Mutating an antibody Fv against a stage 0 sporulation protein A homolog

The target is the stage 0 sporulation protein A homolog from Peptococcaceae.

Target sequence: MARIAIVEDFPAIRELYKYALEPMQAVIQDYPTGSEAIKQLPDFGPDLLILDHRLPDMTGNAIIEHLPQIQSIPIIVISGYLDPEILPRYESLGVSKILAKPIDLALLLEQVSQLLNSAAPS

Starting heavy (HC) and light (LC) chains, each numbered sequentially: VH: QVQLQQSAAELARPGASVKMSCKASGYTFTDYMIHWVKQRPGQGLEWIGYINPDLGITEYNQNFKDKTTLTADKSSSTAYMQLNSLTSEDSAVYYCARRSDSGALDYWGQGTLVTVSA VL: DIVLTQSPASLAVSLGQRATISCRASESLSEGGSSYMNWFQQTPGQPPKLLIYGASKLASGVPARFSGSGSGTDFSLNIHPMEEDDTAMYFCQQDMSYPWTFGGGTKLEIK

The two are predicted to dock like this:
């Protein structure tokens, strides 16, 4: 059973992603801030991370940089605008996909499913 | 009342370092980021970086990455900025400001003047 | 970096009249119905004071004669009616992406 982490500050969006991912039958944990994610992700042990670039207390790249072990799993970054300097930074951190807002939920499910199959989730 | 009280003006020589403080009161220090802004006379405002005081996570403007170090002390509710290898270009007023729940910088310190002269 | 271009650099307005300051961004500052544009006032010897956030939202304690508008790349600050205490520098600022950037400023004074 796959373990999926979601970092997103708007409650309605977190619920929307969980609904969209229901067919995965995964264990899903969500976090409203970067600080909460950094504190709790190691204990959760996700197989895939969905990460909003814009968070109330940091940008999404800071989570990955602060937790280098997370670079070994598939990471989907969700963003509307990324400064050109940040795209190479996410690429160097091993991010699997960057998806644009507004999110196509069917595309999100497709990308999550593909990445978990390729990574041979435990 | 949210207040950010900054340390006194600094007079320094080229090549030296200075460390200034920004003491927060009237709110929970670790709940809000502290941003730092430089203002040279006649050159407007330039964003330096921020610190998340709960985890010590920082982000810097690339122009200041090798110039500055941002730190925070939770026990004293104080953020610090150190400027290294001072030149005349570093002569400015330096502000700390809190990022509010709205996302904007709604509370500012009074500024710390740094003057670098031979 | 997102460049903000303010115009005019200097503006003189008669008491009671309307002052309009423009700010144009090199990239869109609008995303998902939100705009990431703020306006600050600065009088000499004082820190910047937040006037407007989110392009159009009035900050706490700011008089209703200040208003902000715009979206995408084009934003304006309006002051109507102009009062003596409004003589100051005005800066636009984007918080869309790091590094955060400011406009070059507009000096507003009584004509």
């Amino acid at each position: 059973m796959a373990r999926i982490a979601i970092v997103e500050d708007f409650p309605a969006i977190r619920e929307l992603y969980k609904y969209a991912l229901e067919p995965m039958q995964a264990v899903i944990q969500d976090y409203p801030t970067g600080s909460e994610a950094i504190k709790q992700l190691p204990d959760f042990g996700p197989d895939l991370l969905i990460l909003d670039h814009r968070l109330p207390d940091m940008t999404g790249n800071a989570i990955i940089e602060h937790l280098p072990q997370i670079q070994s799993i598939p990471i989907i970054v969700i963003s509307g605008y990324l400064d050109p300097e940040i795209l190479p930074r996410y690429e160097s951190l091993g991010v699997s996909k960057i998806l644009a807002k507004p999110i196509d939920l069917a595309l999100l499910l497709e990308q999550v499913s593909q990445l978990l199959n390729s990574a041979a989730p435990s | 009342q949210v207040q950010l009280q900054q340390s006194a003006a600094e007079l320094a020589r080229p090549g030296a370092s200075v460390k200034m403080s920004c003491k927060a009161s009237g709110y929970t220090f670790t709940d809000y980021m502290i941003h730092w802004v430089k203002q040279r006379p006649g050159q407007g405002l330039e964003w330096i970086g921020y610190i998340n005081p709960d985890l010590g996570i920082t982000e810097y403007n690339q122009n200041f990455k090798d110039k500055t170090t941002l730190t925070a002390d939770k026990s004293s509710s104080t953020a610090y900025m150190q400027l290294n290898s001072l030149t005349s270009e570093d002569s400015a007023v330096y502000y700390c400001a809190r990022r509010s729940d709205s996302g904007a910088l709604d509370y500012w310190g009074q500024g710390t003047l740094v003057t670098v002269s031979a | 970096d997102i460049v903000l271009t303010q115009s005019p650099a200097s503006l003189a307005v008669s008491l009671g009249q309307r002052a309009t300051i423009s700010c144009r961004a090199s990239e869109s500052l609008s995303e998902g119905g939100s705009s990431y544009m703020n306006w600050f006032q600065q009088t000499p010897g004082q820190p910047p004071k937040l006037l407007i956030y989110g392009a159009s939202k009035l900050a706490s304690g700011v008089p209703a004669r200040f208003s902000g508008s715009g979206s995408g790349t084009d934003f304006s600050l309006n002051i109507h009616p102009m009062e003596e205490d409004d003589t100051a520098m005005y800066f636009c600022q984007q918080d869309m992406s790091y590094p955060w950037t400011f406009g070059g400023g507009t000096k507003l004074e009584i004509k």

All structures and binding outcomes here are computed predictions, not experimental measurements.

Variant 1. HC N52R/E59Q changes N52, which hydrogen-bonds to target S35 and the D57 backbone, and E59, which forms a salt bridge with target R89. The result is a large predicted loss, with no reliable docking. Arginine may be too long for the asparagine's site, and glutamine gives up the charge pairing; either could be responsible.

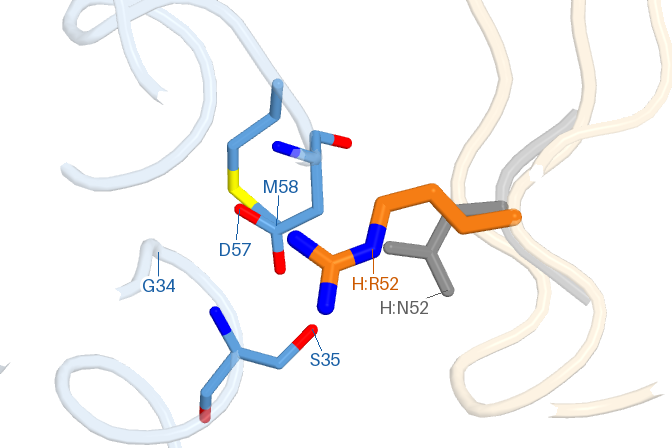
HC N52R overlaid on the earlier pose near target S35 and D57, with old side chains gray, new ones orange and target residues blue. The close-ups each come from a single predicted structure, whose polar contacts are dashed; the text goes by what most predictions agree on, which may be fewer bonds.

Variant 2. In HC I57S with LC E27Q, the original isoleucine rests against target M58 and H66, and the glutamate against target Y81. Predicted binding falls sharply, and the model cannot place the antibody with confidence. Serine probably offers too little nonpolar surface, though E27Q may contribute.

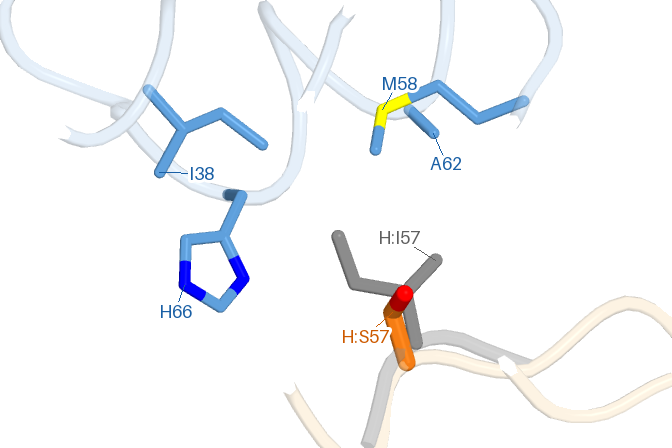
HC I57S overlaid on the earlier pose near target M58 and H66.

Variant 3. LC E31N/Y98H alters two loops. E31 touches target G80, hydrogen-bonds to the Y81 backbone and pairs with K101, while Y98 lies against target T59. A large predicted loss follows, leaving no dependable pose. Removing the negative charge opposite K101 is one plausible cause, and the more polar histidine is another.

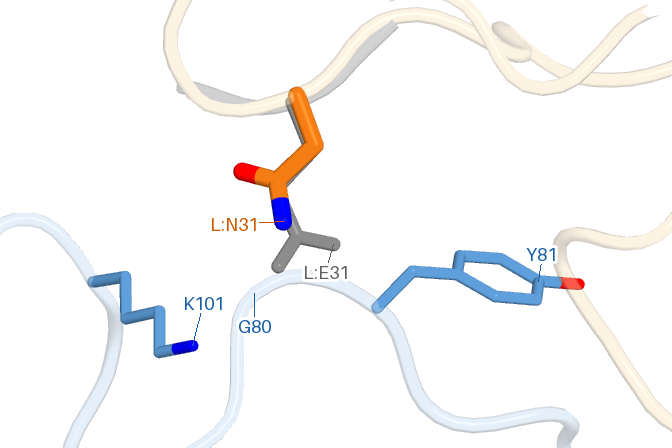
LC E31N overlaid on the earlier pose near target G80, Y81 and K101.

Variant 4. HC I57Y with LC Y98W enlarges the side chains that meet target M58 and H66, and T59, respectively. The predicted loss is large, and the binding position is uncertain. One or both rings may be too bulky for this surface.

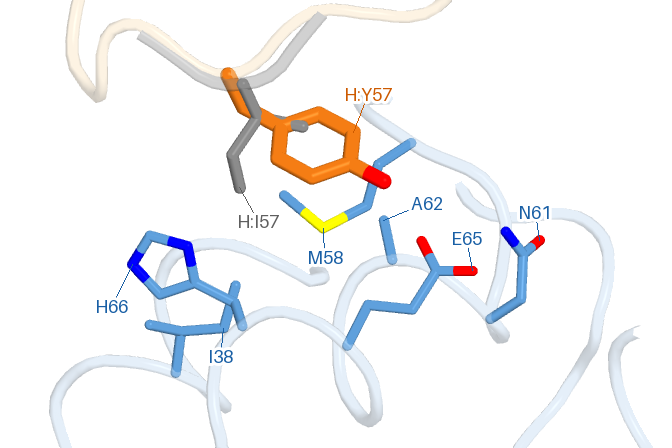
HC I57Y overlaid on the earlier pose near target M58, A62 and H66.

Variant 5. HC E59P/R99K replaces the partner of target R89 and a CDR-H3 arginine that only grazes target L55 and P56. This gives a large predicted loss and no trustworthy complex. As in variant 1, the acid facing R89 is gone, which may matter, but proline could also distort the backbone.

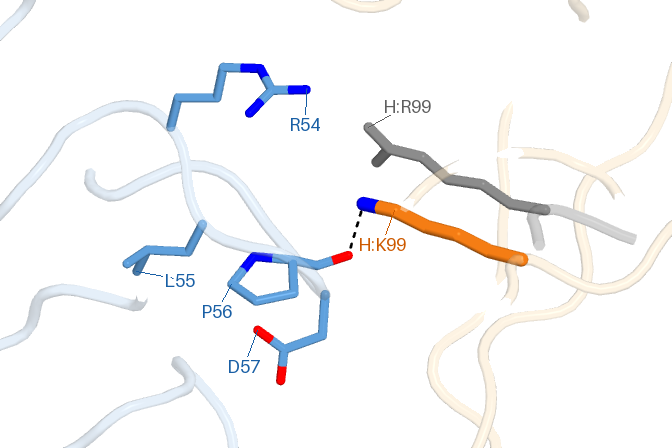
HC R99K near target L55 and P56.

Variant 6. LC E31S/Y98L revisits the glutamate beside target G80, Y81 and K101 and the tyrosine on target T59. The model returns a large predicted loss, without settling on a pose. Serine cannot form the K101 salt bridge, but this pair alone cannot separate that effect from the leucine's.

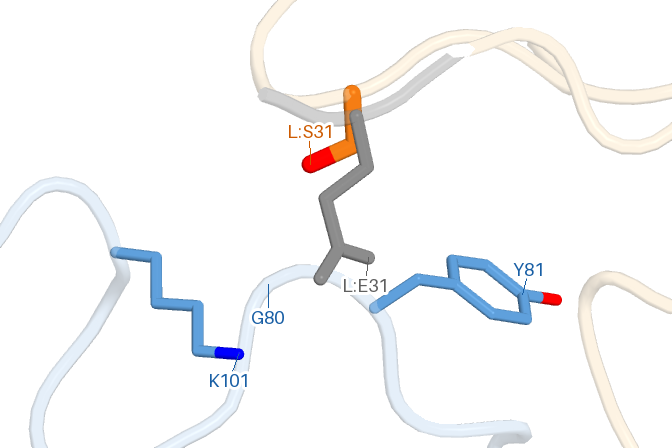
LC E31S overlaid on the earlier pose near target G80, Y81 and K101.

Variant 7. LC S97G/Y98L changes neighboring CDR-L3 residues that contact target Y81 and T59, respectively. A predicted gain makes this the running best, and both mutations carry forward. L98 keeps the T59 contact, while G97 only brushes Y81. HC Y50 now lies against target M58 and hydrogen-bonds to the T59 backbone, LC Y36 gains a hydrogen bond to target R54, and LC E31 leaves target G80. A smaller, more flexible loop may let the antibody seat better. Since leucine is tolerated here, suspicion in variant 6 shifts toward E31S, unless leucine needs the adjacent glycine.

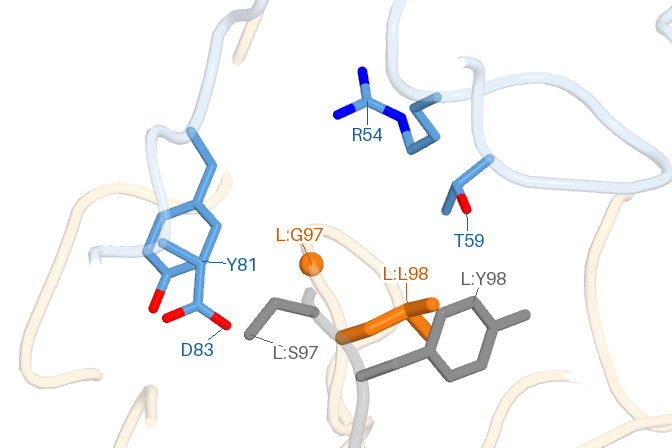
LC S97G/Y98L near target R54, T59 and Y81.

Variant 8. HC D31S/M33V changes an aspartate with no lasting target contact and a methionine that rests on target D57. Against the new running best, the predicted loss is large, and no convincing pose emerges. Valine has a shorter reach and D31 might act indirectly, but the contacts do not identify a cause.

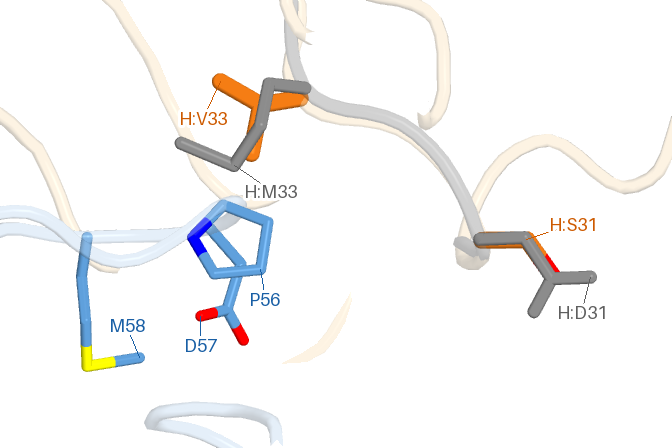
HC D31S/M33V overlaid on the earlier pose near target P56, D57 and M58.

Variant 9. In LC S34M/Y36V, the original serine skims target F10, and the tyrosine both lies against and hydrogen-bonds to target R54. The pair brings a predicted loss. M34 finds no stable contact, V36 hardly reaches R54, and LC M96 loses its backbone hydrogen bond to that arginine. HC N52 gains a hydrogen bond to target D57, and HC R99 bonds to the target L55 backbone but approaches the like-charged R54. The weaker hold on R54 may contribute, as may the unpartnered methionine.

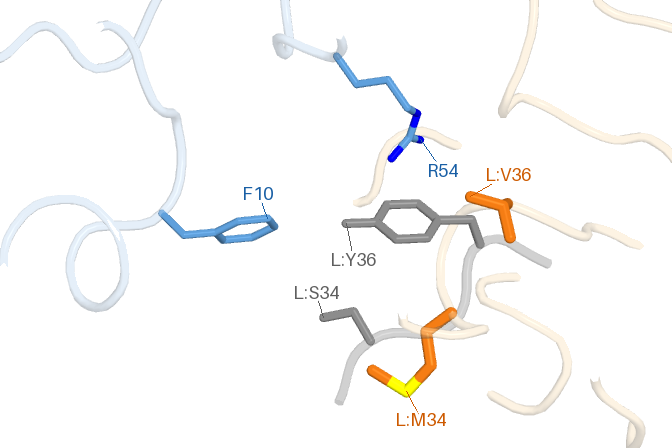
LC S34M/Y36V near target F10 and R54.

Variant 10. HC N52Y with LC M96I replaces the asparagine bonded to target S35 and D57, and a methionine that touches target Y81 and bonds to R54 through its backbone. The outcome is a large predicted loss with unresolved docking. Tyrosine probably cannot reproduce asparagine's short-range hydrogen bonds, though branching at LC 96 may also interfere.

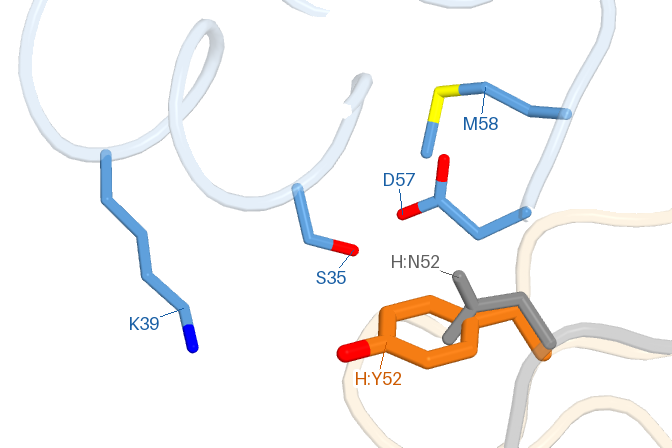
HC N52Y overlaid on the earlier pose near target S35 and D57.

Variant 11. HC M33V with LC Y36V shortens the residues on target D57 and R54, respectively. Together they yield a predicted gain, and both join the running best. V33 still contacts D57, while V36 only grazes R54. HC N52 gains a hydrogen bond to D57, and a backbone hydrogen bond to R54 passes from LC M96 to LC D95. HC R99 nears R54, and LC E31 loses contacts with target R54 and K101. Smaller side chains may allow a closer fit. Each valine previously appeared in a losing pair, so either their partners, HC D31S and LC S34M, were costly or the valines help only together.

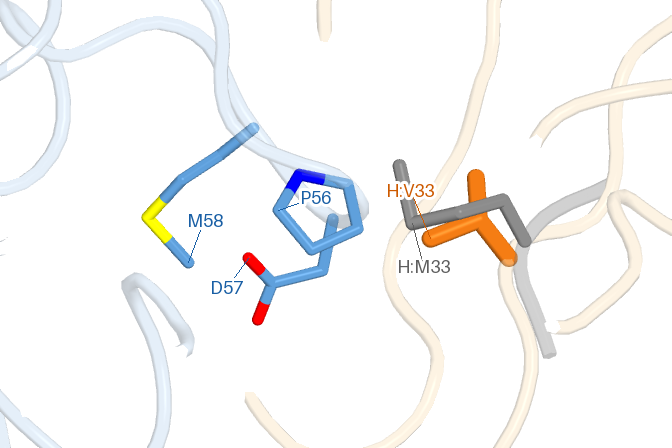
HC M33V near target P56, D57 and M58.

Variant 12. LC V36T/L98P changes the valine at the edge of target R54 and the leucine on target T59. Predicted binding drops steeply, and the antibody has no well-defined position. Threonine is close to valine in shape, so proline's constraint on the CDR-L3 backbone seems the likelier cause.

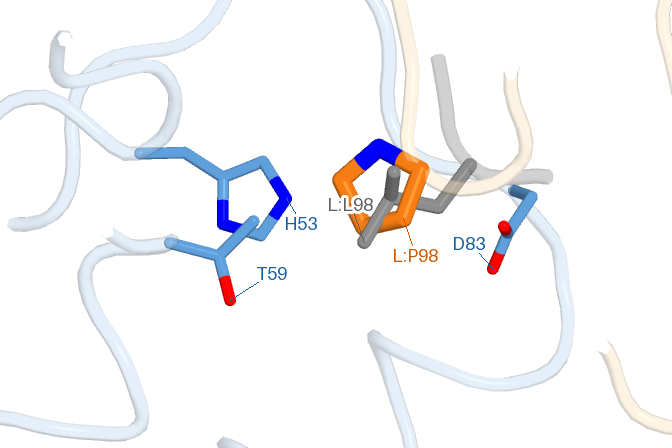
LC L98P overlaid on the earlier pose near target H53, T59 and D83.

Variant 13. LC D95S/M96V replaces an aspartate that holds target R54 by a salt bridge and a backbone hydrogen bond, and the methionine against target Y81. This is a predicted loss. V96 keeps the Y81 contact, but S95 makes only glancing contact with R54. LC E31 now pairs with R54 and LC E27 hydrogen-bonds to Y81, apparently without making up for the missing aspartate.

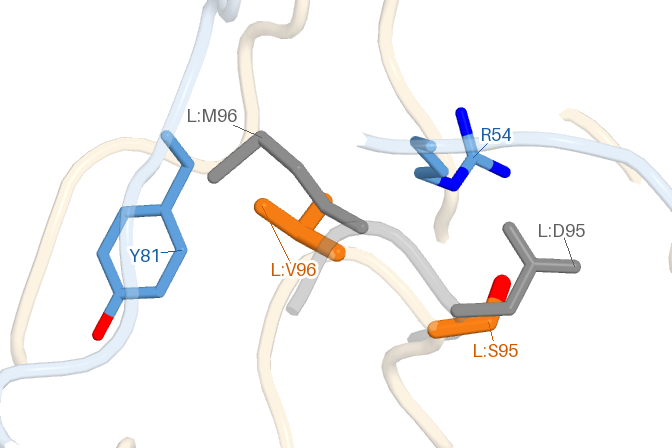
LC D95S/M96V near target R54 and Y81.

Variant 14. HC Y50A with LC S34V changes the tyrosine that meets target M58 and bonds to the T59 backbone, and the serine near target F10. A large predicted loss results. V34 does settle against F10, but A50 has no consistent contact and the antibody shifts, separating HC E59 from target R89 and LC M96 from target Y81. The tyrosine probably anchors the pose, although the valine could also push it aside.

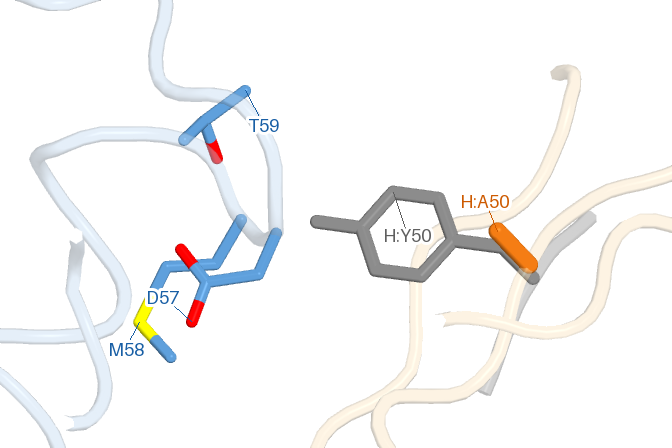
HC Y50A near target D57, M58 and T59.

Variant 15. HC L55N with LC S34W swaps out the leucine against target S35 and I38 and the serine bordering target F10. The predicted loss is large, with no credible docking. Polar asparagine is probably a poor match for I38, and tryptophan may crowd F10.

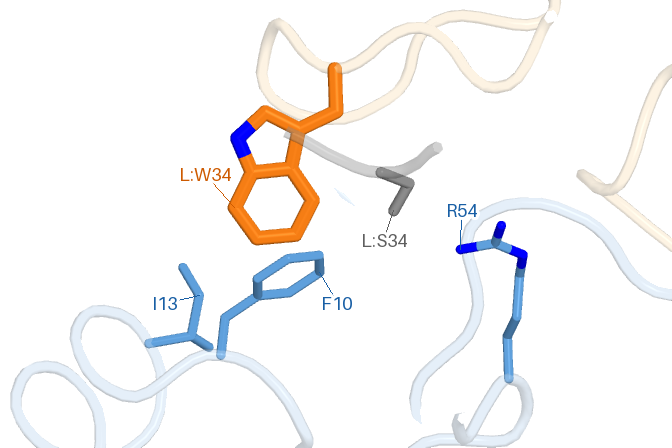
LC S34W overlaid on the earlier pose near target F10, I13 and R54.

Variant 16. HC N52Y with LC L98G changes the hydrogen-bond partner of target S35 and D57 and the leucine covering target T59. It produces a large predicted loss and no secure pose. Every variant with a larger residue at HC 52 has fared similarly, suggesting a tight polar site, though glycine also removes the side chain that met T59.

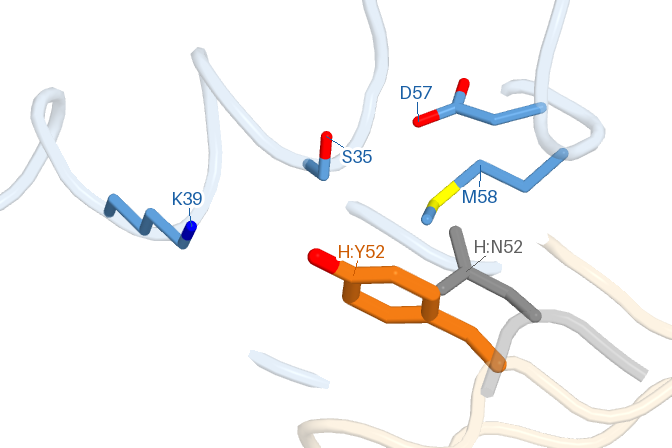
HC N52Y near target S35, K39 and D57.

The best design overall is variant 11, carrying HC M33V and LC Y36V/S97G/Y98L. It shows a large predicted gain over the start, with an interface modelled at moderate confidence.

Final sequences: VH: QVQLQQSAAELARPGASVKMSCKASGYTFTDYVIHWVKQRPGQGLEWIGYINPDLGITEYNQNFKDKTTLTADKSSSTAYMQLNSLTSEDSAVYYCARRSDSGALDYWGQGTLVTVSA VL: DIVLTQSPASLAVSLGQRATISCRASESLSEGGSSVMNWFQQTPGQPPKLLIYGASKLASGVPARFSGSGSGTDFSLNIHPMEEDDTAMYFCQQDMGLPWTFGGGTKLEIK

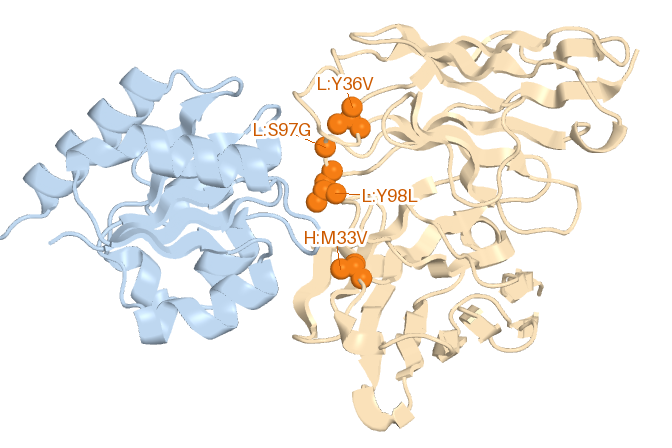
The final complex, with the target pale blue, the binder pale orange and side chains that differ from the start as orange spheres.

Because mutations came in pairs, the preferences at single positions are inferences. The predictions favor keeping CDR-H2 intact: aromatic HC Y50 on target M58 and T59, compact polar HC N52 at S35 and D57, and aliphatic HC L55 and I57 against I38, M58 and H66. They also favor acids opposite the target's basic residues, with HC E59 at R89, LC D95 at R54 and the untested HC D54 at K39. Target Y81 is covered by LC I2, E27 and M96, and target P56 by HC R99.

Around this core, the predictions favor smaller side chains in combination: valines at HC 33 and LC 36, and glycine at LC 97 beside a leucine that still reaches target T59. They argue against bulk at HC 52 or LC 34, large size changes at HC 50 or 57, and proline or glycine at LC 98. Replacing HC D31 or LC E31 also accompanied predicted losses, although neither is a main contact in the final complex.